Designing a nanobody against the exodeoxyribonuclease 7 small subunit

The target was the small subunit of bacterial exodeoxyribonuclease 7, an enzyme that degrades single-stranded DNA. The site comprised two helices and their connecting loop, where acidic and basic side chains surrounded a modest nonpolar patch.

Target sequence: MTEKTKRKEEPVGEPGSFEDAIERLETLVAGLESGEVPLEKSVKAFEEGQRLIAYCEKTLKAAEQALKQIAADADKALGNRDEPK

Starting nanobody: EVQLAESGGGLVEPGGSLRLSCAASGRSISNFIMGWGRQAPGKQRELVATILPGGITNYVDSVKGRFTISRDNAKNTVYLQMNSLKPEDTAVYYCNARVASIYRGIEESWGQGTQVTVSS

Predicted starting complex, target first:
């Protein structure tokens, strides 16, 4: 199911931020709910949604790592666990 | 908030073509569902073509194959190419823009419209 990766077709750019990606994803869902995605294009809509979700996951992981680094830098006695390298 | 300005309407003979433009301002349209609606005299306004941020298009049956919606996000502009025009296509055509807000639901805007008249 996941391997229909043929077109990332957008000439449209990737999202510029997490908030941008969420806005695009919610707008895609609104289009699906209003019947503005023809049935024959449902696979393309699903693939676009998966791409946006993957972007969001990547961005959240990067934010998590940044927060761990900030906490490690600021907390020398009582931080969370030791920072991995 | 996005502001929409349509242009390109006019009088054309049956079988002719017109290209409508919708210039957007205030916000980038790159995340919006853009569309064209039309309202003929005595009828309700109906969306006839839409295009999603990812480029997926949808058309009502009465214009499918004759109308093509497209977008140019770099110019913040949406187009409607109308070919093989029929008298039944006579209407005021309005640009439509919708976007989902993560806190507020759907925000929708319409332009002021441009007249298309198809008449012999």
């Amino acid at each position: 199911m996941t391997e229909k990766t043929k077109r990332k077709e957008e000439p449209v750019g990737e999202p510029g931020s997490f908030e941008d990606a969420i806005e695009r994803l919610e707008t895609l869902v609104a289009g699906l709910e209003s019947g503005e995605v023809p049935l024959e294009k449902s696979v393309k809509a699903f693939e676009e949604g998966q791409r946006l979700i993957a972007y969001c996951e990547k961005t959240l992981k990067a934010a998590e790592q940044a927060l761990k680094q900030i906490a490690a830098d600021a907390d020398k006695a009582l931080g969370n666990r030791d920072e991995p390298k | 908030e996005v502001q929409l300005a349509e242009s390109g309407g006019g009088l054309v003979e049956p079988g002719g073509s017109l290209r409508l433009s919708c210039a957007a301002s205030g916000r980038s349209i790159s995340n919006f569902i853009m569309g064209w609606g039309r309202q003929a005299p005595g009828k309700q306004r109906e969306l006839v073509a839409t295009i999603l941020p990812g480029g997926i298009t949808n058309y009502v049956d009465s214009v499918k194959g004759r109308f093509t919606i497209s977008r140019d996000n770099a110019k913040n502009t949406v187009y409607l190419q109308m070919n093989s025009l029929k008298p039944e296509d006579t209407a005021v055509y309005y640009c439509n823009a919708r976007v989902a807000s993560i806190y507020r639901g759907i925000e929708e805007s319409w332009g002021q419209g441009t007249q298309v008249t198809v008449s012999s």

All structures were computed, and every statement about binding is a prediction from a modelled interface rather than a measurement. Residues are numbered sequentially along each chain, without an antibody scheme.

The starting nanobody, the initial running best, touched the target with all three binding loops, CDR1 to CDR3. Each candidate carried paired nanobody replacements and was compared with the running best from which it was made.

Thr50Lys with Leu52Asn, both in CDR2, was predicted to diminish binding. Thr50 had grazed target Glu36, while Leu52 had brushed target Leu28, Glu36 and Val37. Polar asparagine may have suited that partly nonpolar patch poorly, but no reliable pose emerged to show the new contacts.

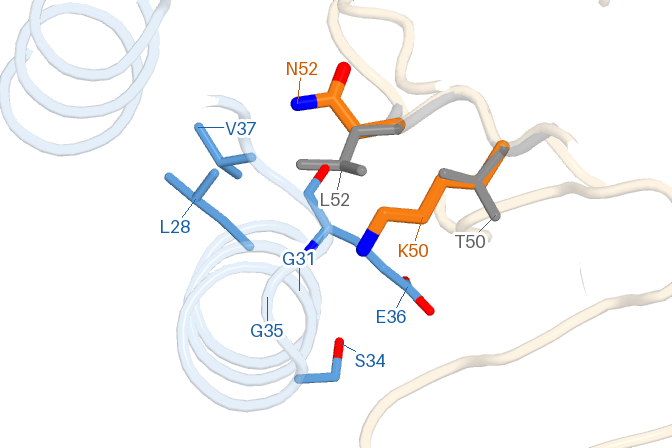
Thr50Lys and Leu52Asn are overlaid on the earlier pose near target Leu28, Glu36 and Val37, with old side chains gray, new ones orange and target residues blue. Throughout, dashed lines are the polar contacts of just the one model drawn; the discussion ignores those that don't recur across predictions.

Thr50Lys with Ile56Leu gave a poorer predicted binder. Ile56 in CDR2 had rested against target Lys41, Lys44 and Ala45, and the new arrangement was uncertain. Lysine at 50 was common to both setbacks, despite the nearby target Glu36, but was never tested alone.

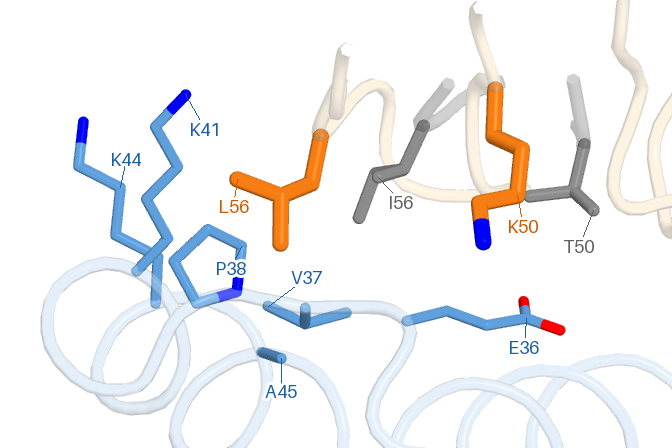
Thr50Lys and Ile56Leu appear beside target Glu36, Lys41 and Lys44.

Asn31Ile with Asn58Gln was predicted to diminish binding. Asn31 in CDR1 had hydrogen-bonded to target Asp20, Glu23 and Arg24, and Asn58 in CDR2 had touched target Glu36 and Pro38. The candidate could not be placed reliably, but an isoleucine side chain cannot make those hydrogen bonds.

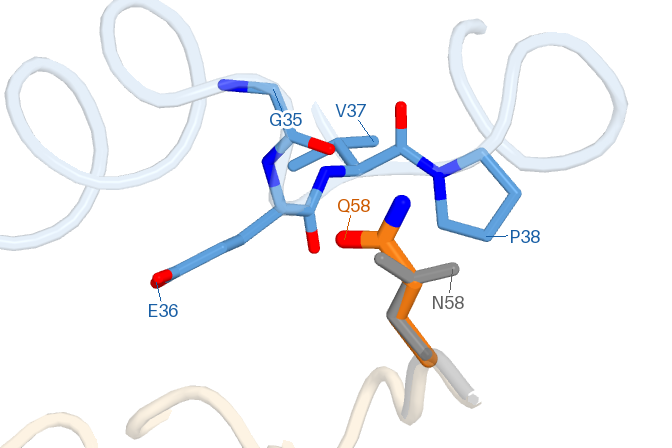
Asn58Gln is overlaid on the earlier pose near target Glu36 and Pro38.

Ile33Trp with Ile56Val was predicted to boost binding, and both were carried forward. In CDR1, Ile33 had touched target Thr27, whereas tryptophan lay across target Gly31, Ser34 and Glu36. Val56 kept its predecessor's partners. Elsewhere, nanobody Leu52 settled against target Leu28, while nanobody Thr57 lost its side-chain hydrogen bond to target Lys41. Glycine leaves room on a helix surface for a broad ring, a plausible source of the gain, though neither replacement was isolated.

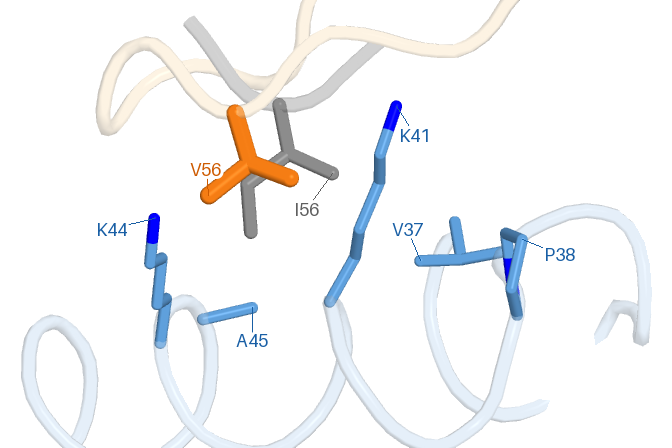
Ile56Val is shown with target Lys41, Lys44 and Ala45.

Trp33Glu with Ile106Phe made a far poorer predicted binder, with no dependable pose. Glutamate removed the ring and probably put a negative charge near target Glu36. In CDR3, Ile106 had leaned on target Ala30, where phenylalanine may have been too bulky.

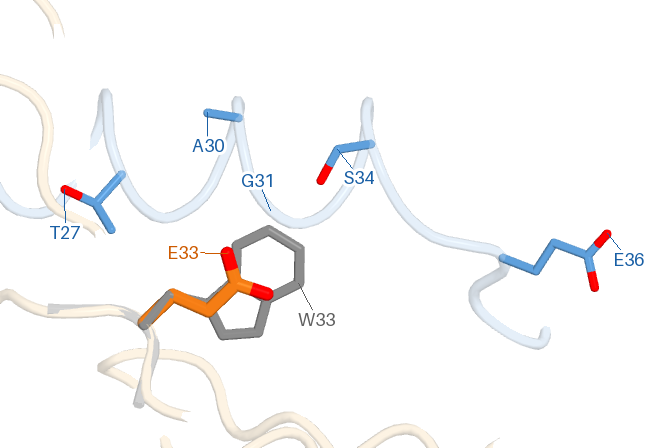
Trp33Glu appears near target Gly31, Ser34 and Glu36.

Trp33Ile with Arg98Lys was predicted to diminish binding sharply. Both old residues had contacted target Glu36, Trp33 by packing and Arg98 of CDR3 by a salt bridge, a pairing of opposite charges. The new contacts were unresolved, but shrinking both may have loosened the hold on the target's loop.

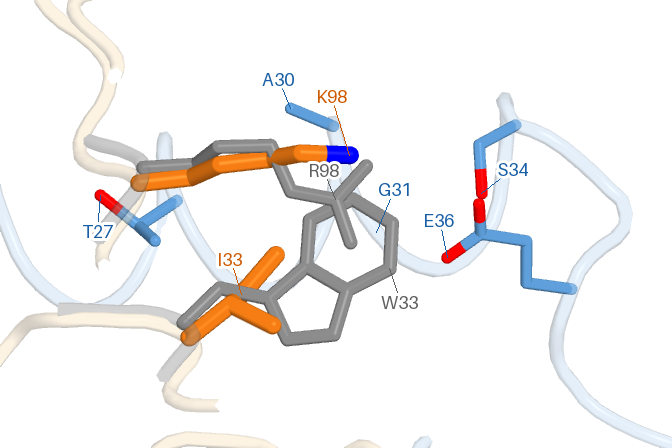
Trp33Ile and Arg98Lys are drawn with target Gly31 and Glu36.

Arg27His with Ser30Met, both in CDR1, yielded a poorer predicted binder whose position was unclear. Arg27 had formed a salt bridge with target Glu23, while Ser30 had only skimmed target Arg24. Histidine, shorter and mostly uncharged, was unlikely to preserve that bridge.

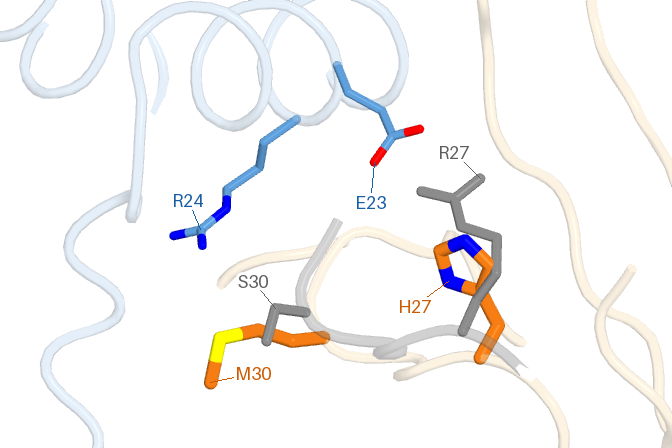
Arg27His and Ser30Met appear beside target Glu23 and Arg24.

Leu52Phe with Thr57Met was predicted to diminish binding greatly. Leu52 had nestled against target Leu28, and Thr57 in CDR2 had hydrogen-bonded to target Lys41 through its backbone. Methionine retains those backbone atoms, so crowding by phenylalanine was one possible cause, though no trustworthy pose could confirm it.

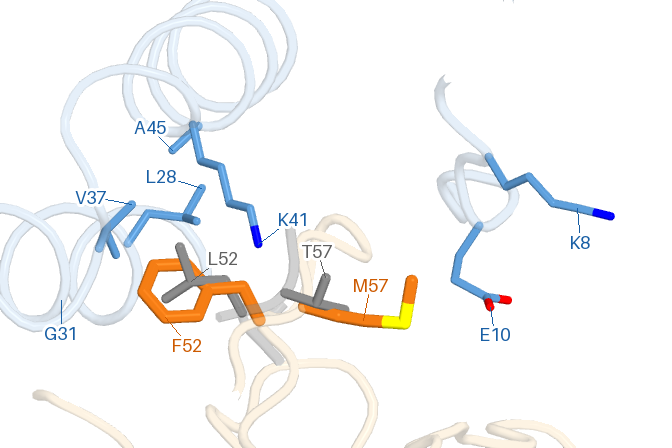
Leu52Phe and Thr57Met are shown near target Leu28, Val37 and Lys41.

Asn31Lys with Gly54His produced a much poorer predicted binder that could not be placed with confidence. Asn31 had bonded to target Asp20, Glu23, Arg24 and Thr27, and Gly54 in CDR2 had just reached target Glu48. Lysine may have disrupted that network, while histidine added bulk where there had been no side chain.

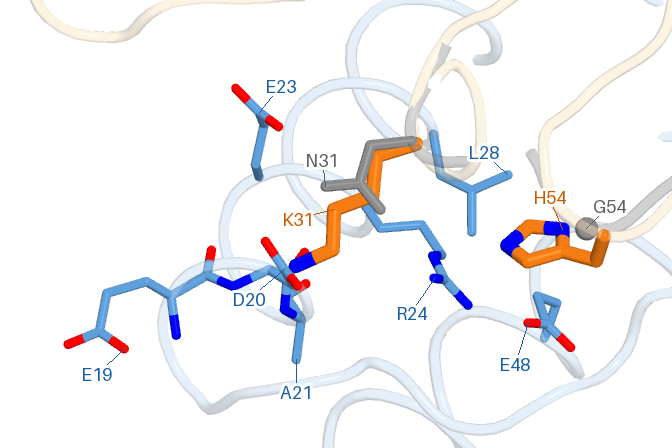
Asn31Lys and Gly54His are overlaid on the earlier pose near target Asp20, Arg24 and Glu48.

Leu52Tyr with Val99Asn was predicted to diminish binding steeply. Leu52 had met target Leu28, and Val99 in CDR3 had lain against target Glu23. The new geometry was uncertain, but another setback with a ring at 52 suggested limited room there.

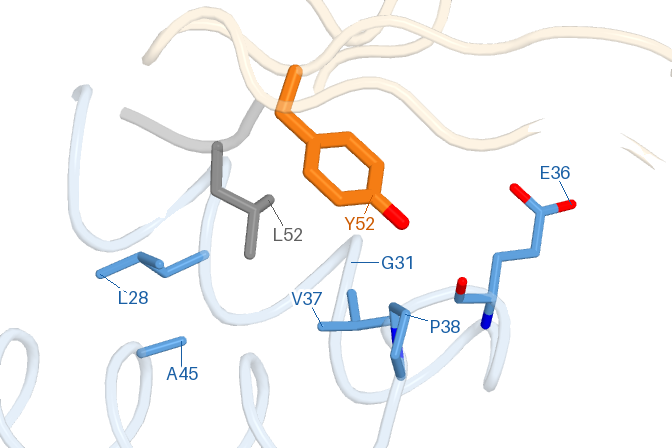
Leu52Tyr appears among target Leu28, Val37 and Ala45.

Asn31His with Ile102Leu gave a far poorer predicted binder, lacking a reliable pose. Ile102 in CDR3 had made only glancing contact with target Glu26, so disturbance of the hydrogen bonds made by Asn31 seemed the likelier cause.

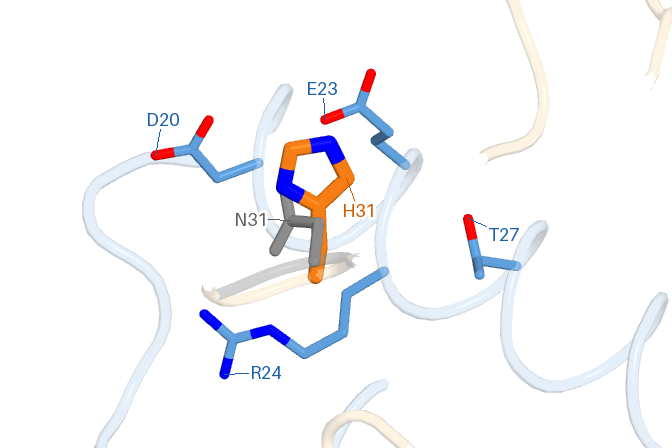
Asn31His is overlaid on the earlier pose beside target Asp20, Glu23 and Arg24.

Arg27Ser with Ala100Leu was predicted to diminish binding severely. Serine removed the charge that had paired with target Glu23. Ala100 in CDR3 had sat against target Glu26 and Thr27, close enough for its backbone to bond to the latter. Leucine might have forced the surfaces apart, although its placement was unknown.

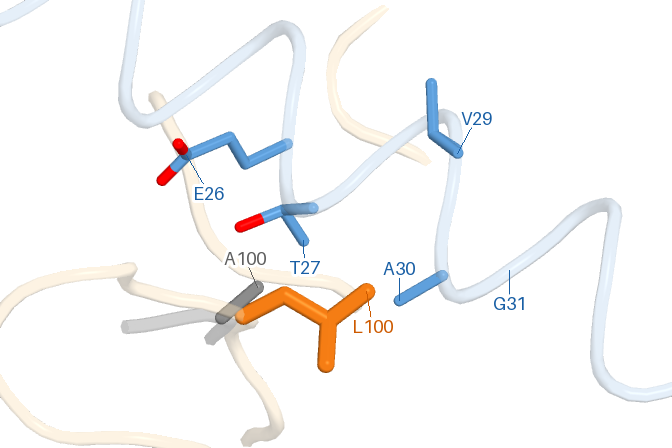
Ala100Leu is overlaid on the earlier pose near target Glu26 and Thr27.

Val56Glu with Arg98Tyr made a much poorer predicted binder, and its contacts could not be established. Val56 had lain against target Lys41, Lys44 and Ala45. Glutamate might seem suited to those lysines, but lysine also offers a nonpolar stalk, which valine probably used. Tyrosine, meanwhile, could not keep the salt bridge to target Glu36.

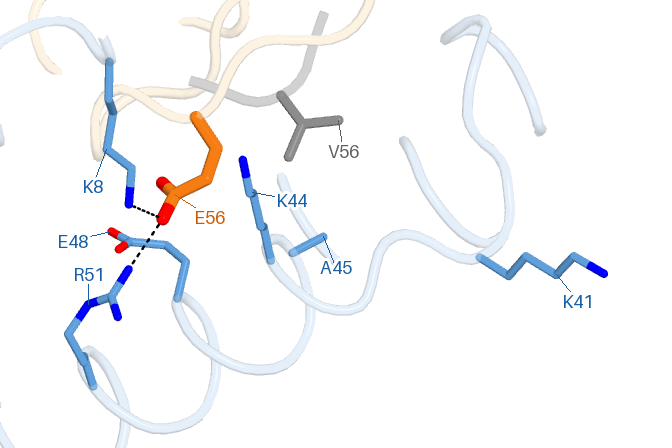
Val56Glu is drawn with target Lys41, Lys44 and Glu48.

Asn31Gly with Arg98Lys was predicted to diminish binding greatly. Glycine removed the amide that had bonded to target Glu23 and Arg24, and lysine altered the partner of target Glu36. With no credible pose, their effects could not be separated.

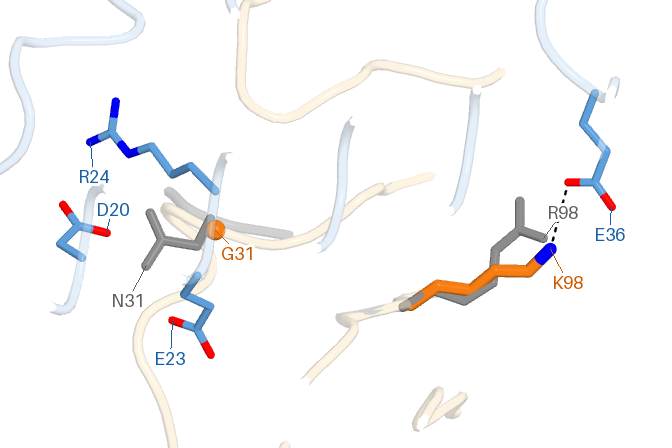
Asn31Gly and Arg98Lys appear with target Glu23, Arg24 and Glu36.

Asn58Phe with Ile106Met gave a better predicted binder, which became the running best. Asn58 had bonded to the backbone of target Glu36 and touched target Pro38; phenylalanine instead spread over target Glu36, Val37 and Pro38. Met106 kept the contact with target Ala30 and added target Thr27. Broader nonpolar packing at either position may have outweighed the lost hydrogen bond.

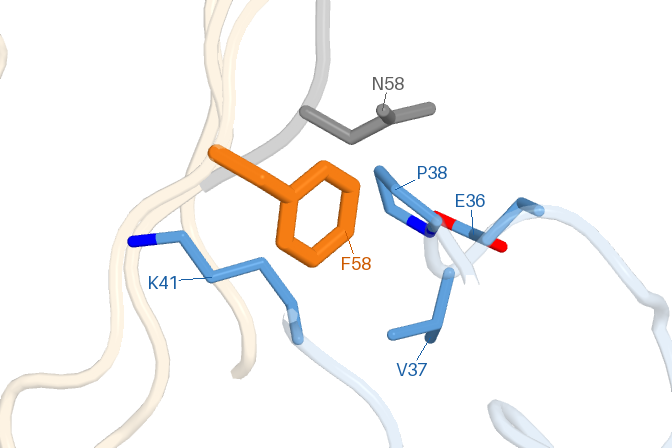
Asn58Phe is shown beside target Glu36, Val37 and Pro38.

Arg27Lys with Arg98Lys was predicted to diminish binding. Lys98 retained the salt bridge to target Glu36, although nanobody Trp33 lost contact with that residue. Lys27 gave up the bridge to target Glu23 and found no stable partner. Keeping the charge was not enough, perhaps because arginine's reach and broad tip mattered.

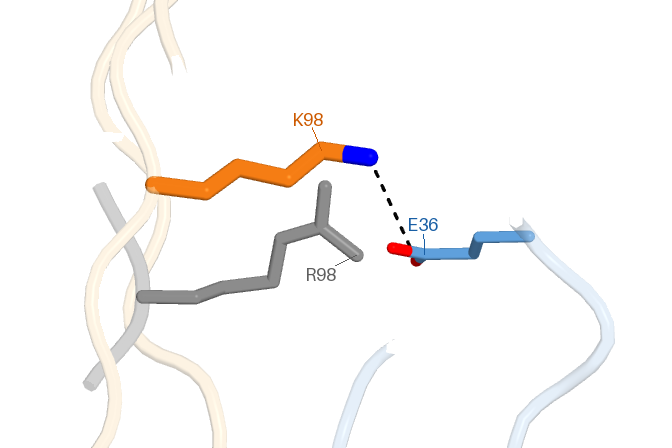
Arg98Lys is drawn with target Glu36.

Phe58Asp with Val99Ser yielded a far poorer predicted binder of uncertain orientation. Phe58 had covered the target's loop, and Val99 had touched target Glu23. Both replacements removed nonpolar surface, and aspartate may also have been repelled by target Glu36.

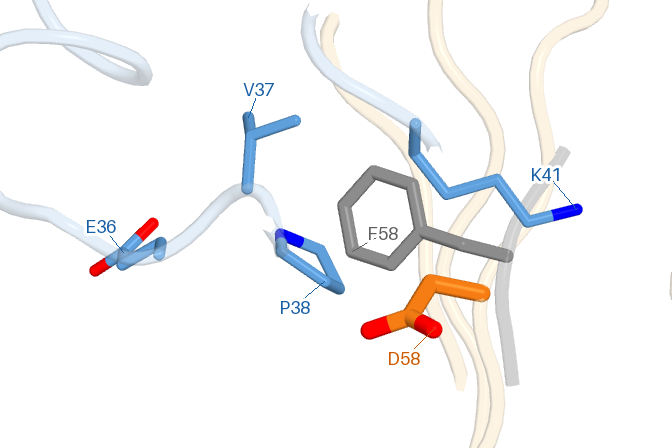
Phe58Asp appears near target Glu36, Val37 and Pro38.

Leu52Ile with Thr57Asp was predicted to boost binding, and both entered the running best. Position 52 made only light contacts, with target Leu28 and Ala45 before and target Leu28 and Glu48 after. Asp57 kept the backbone hydrogen bond to target Lys41 and added a salt bridge to it. That bridge was the likeliest explanation, though isoleucine may have contributed.

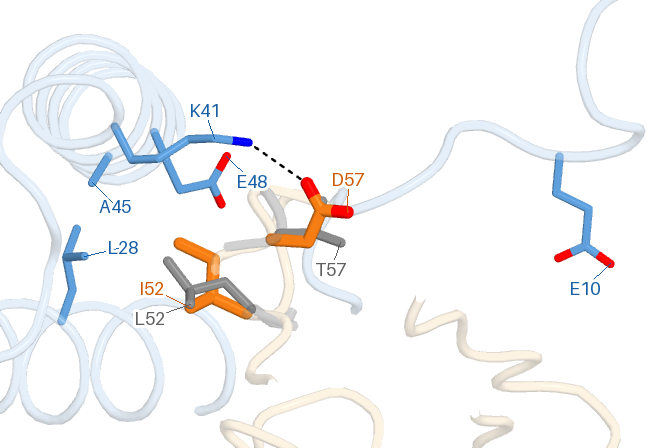
Leu52Ile and Thr57Asp are shown with target Leu28, Lys41 and Glu48.

Ile52Arg with Asp57Glu made a much poorer predicted binder, for which no pose was dependable. Arginine brought a large charged group toward target Leu28, while the longer glutamate may have misaligned the bridge to target Lys41.

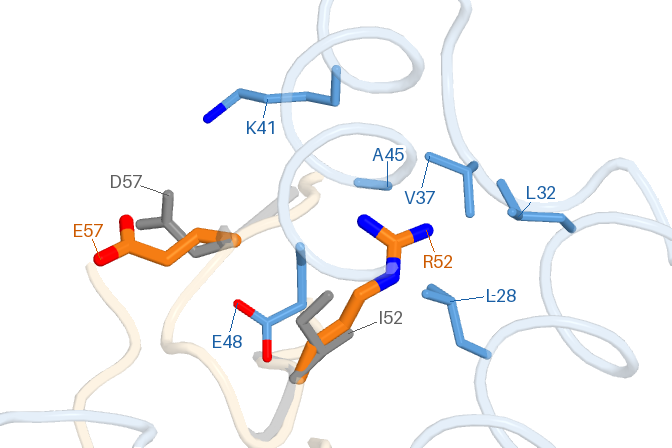
Ile52Arg and Asp57Glu are overlaid on the earlier pose near target Leu28 and Lys41.

The best design overall carried Ile33Trp, Leu52Ile, Ile56Val, Thr57Asp, Asn58Phe and Ile106Met. It was a far better predicted binder than the start, with an interface modelled at moderate confidence.

Final nanobody: EVQLAESGGGLVEPGGSLRLSCAASGRSISNFWMGWGRQAPGKQRELVATIIPGGVDFYVDSVKGRFTISRDNAKNTVYLQMNSLKPEDTAVYYCNARVASIYRGMEESWGQGTQVTVSS

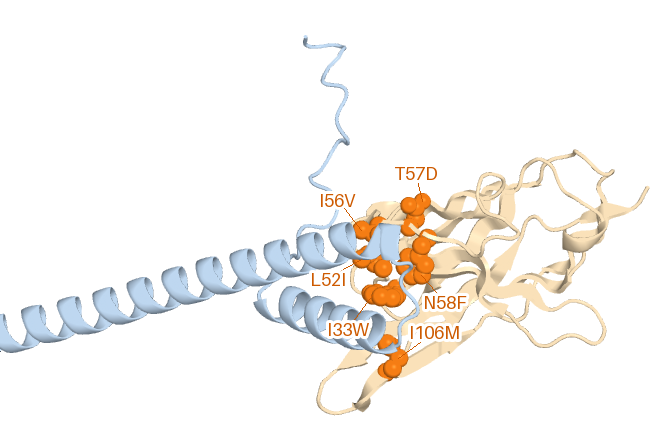
The final complex shows the target in pale blue and the nanobody in pale orange, with side chains that differ from the start as orange spheres.

Along the target's first helix, the predictions favored nanobody Arg27 to pair with target Glu23, and nanobody Asn31 to hydrogen-bond to target Asp20, Glu23 and Arg24. CDR3 added nonpolar contacts through Val99, a small Ala100, Ile102 and Met106. Around the target's loop, they favored aromatic side chains at nanobody positions 33 and 58, with Arg98 bridging to target Glu36. Toward the second helix, they favored aliphatic residues at nanobody positions 52 and 56 and aspartate at 57 facing target Lys41, while framework Lys64 paired with target Glu40.

The predictions disfavored replacing nanobody Asn31 or either contacting arginine, putting rings or polar groups at 52, adding lysine at 50 or bulk at 100, and placing acids at 33, 56 or 58. Because replacements always came in pairs, each of these single-position preferences remains an inference.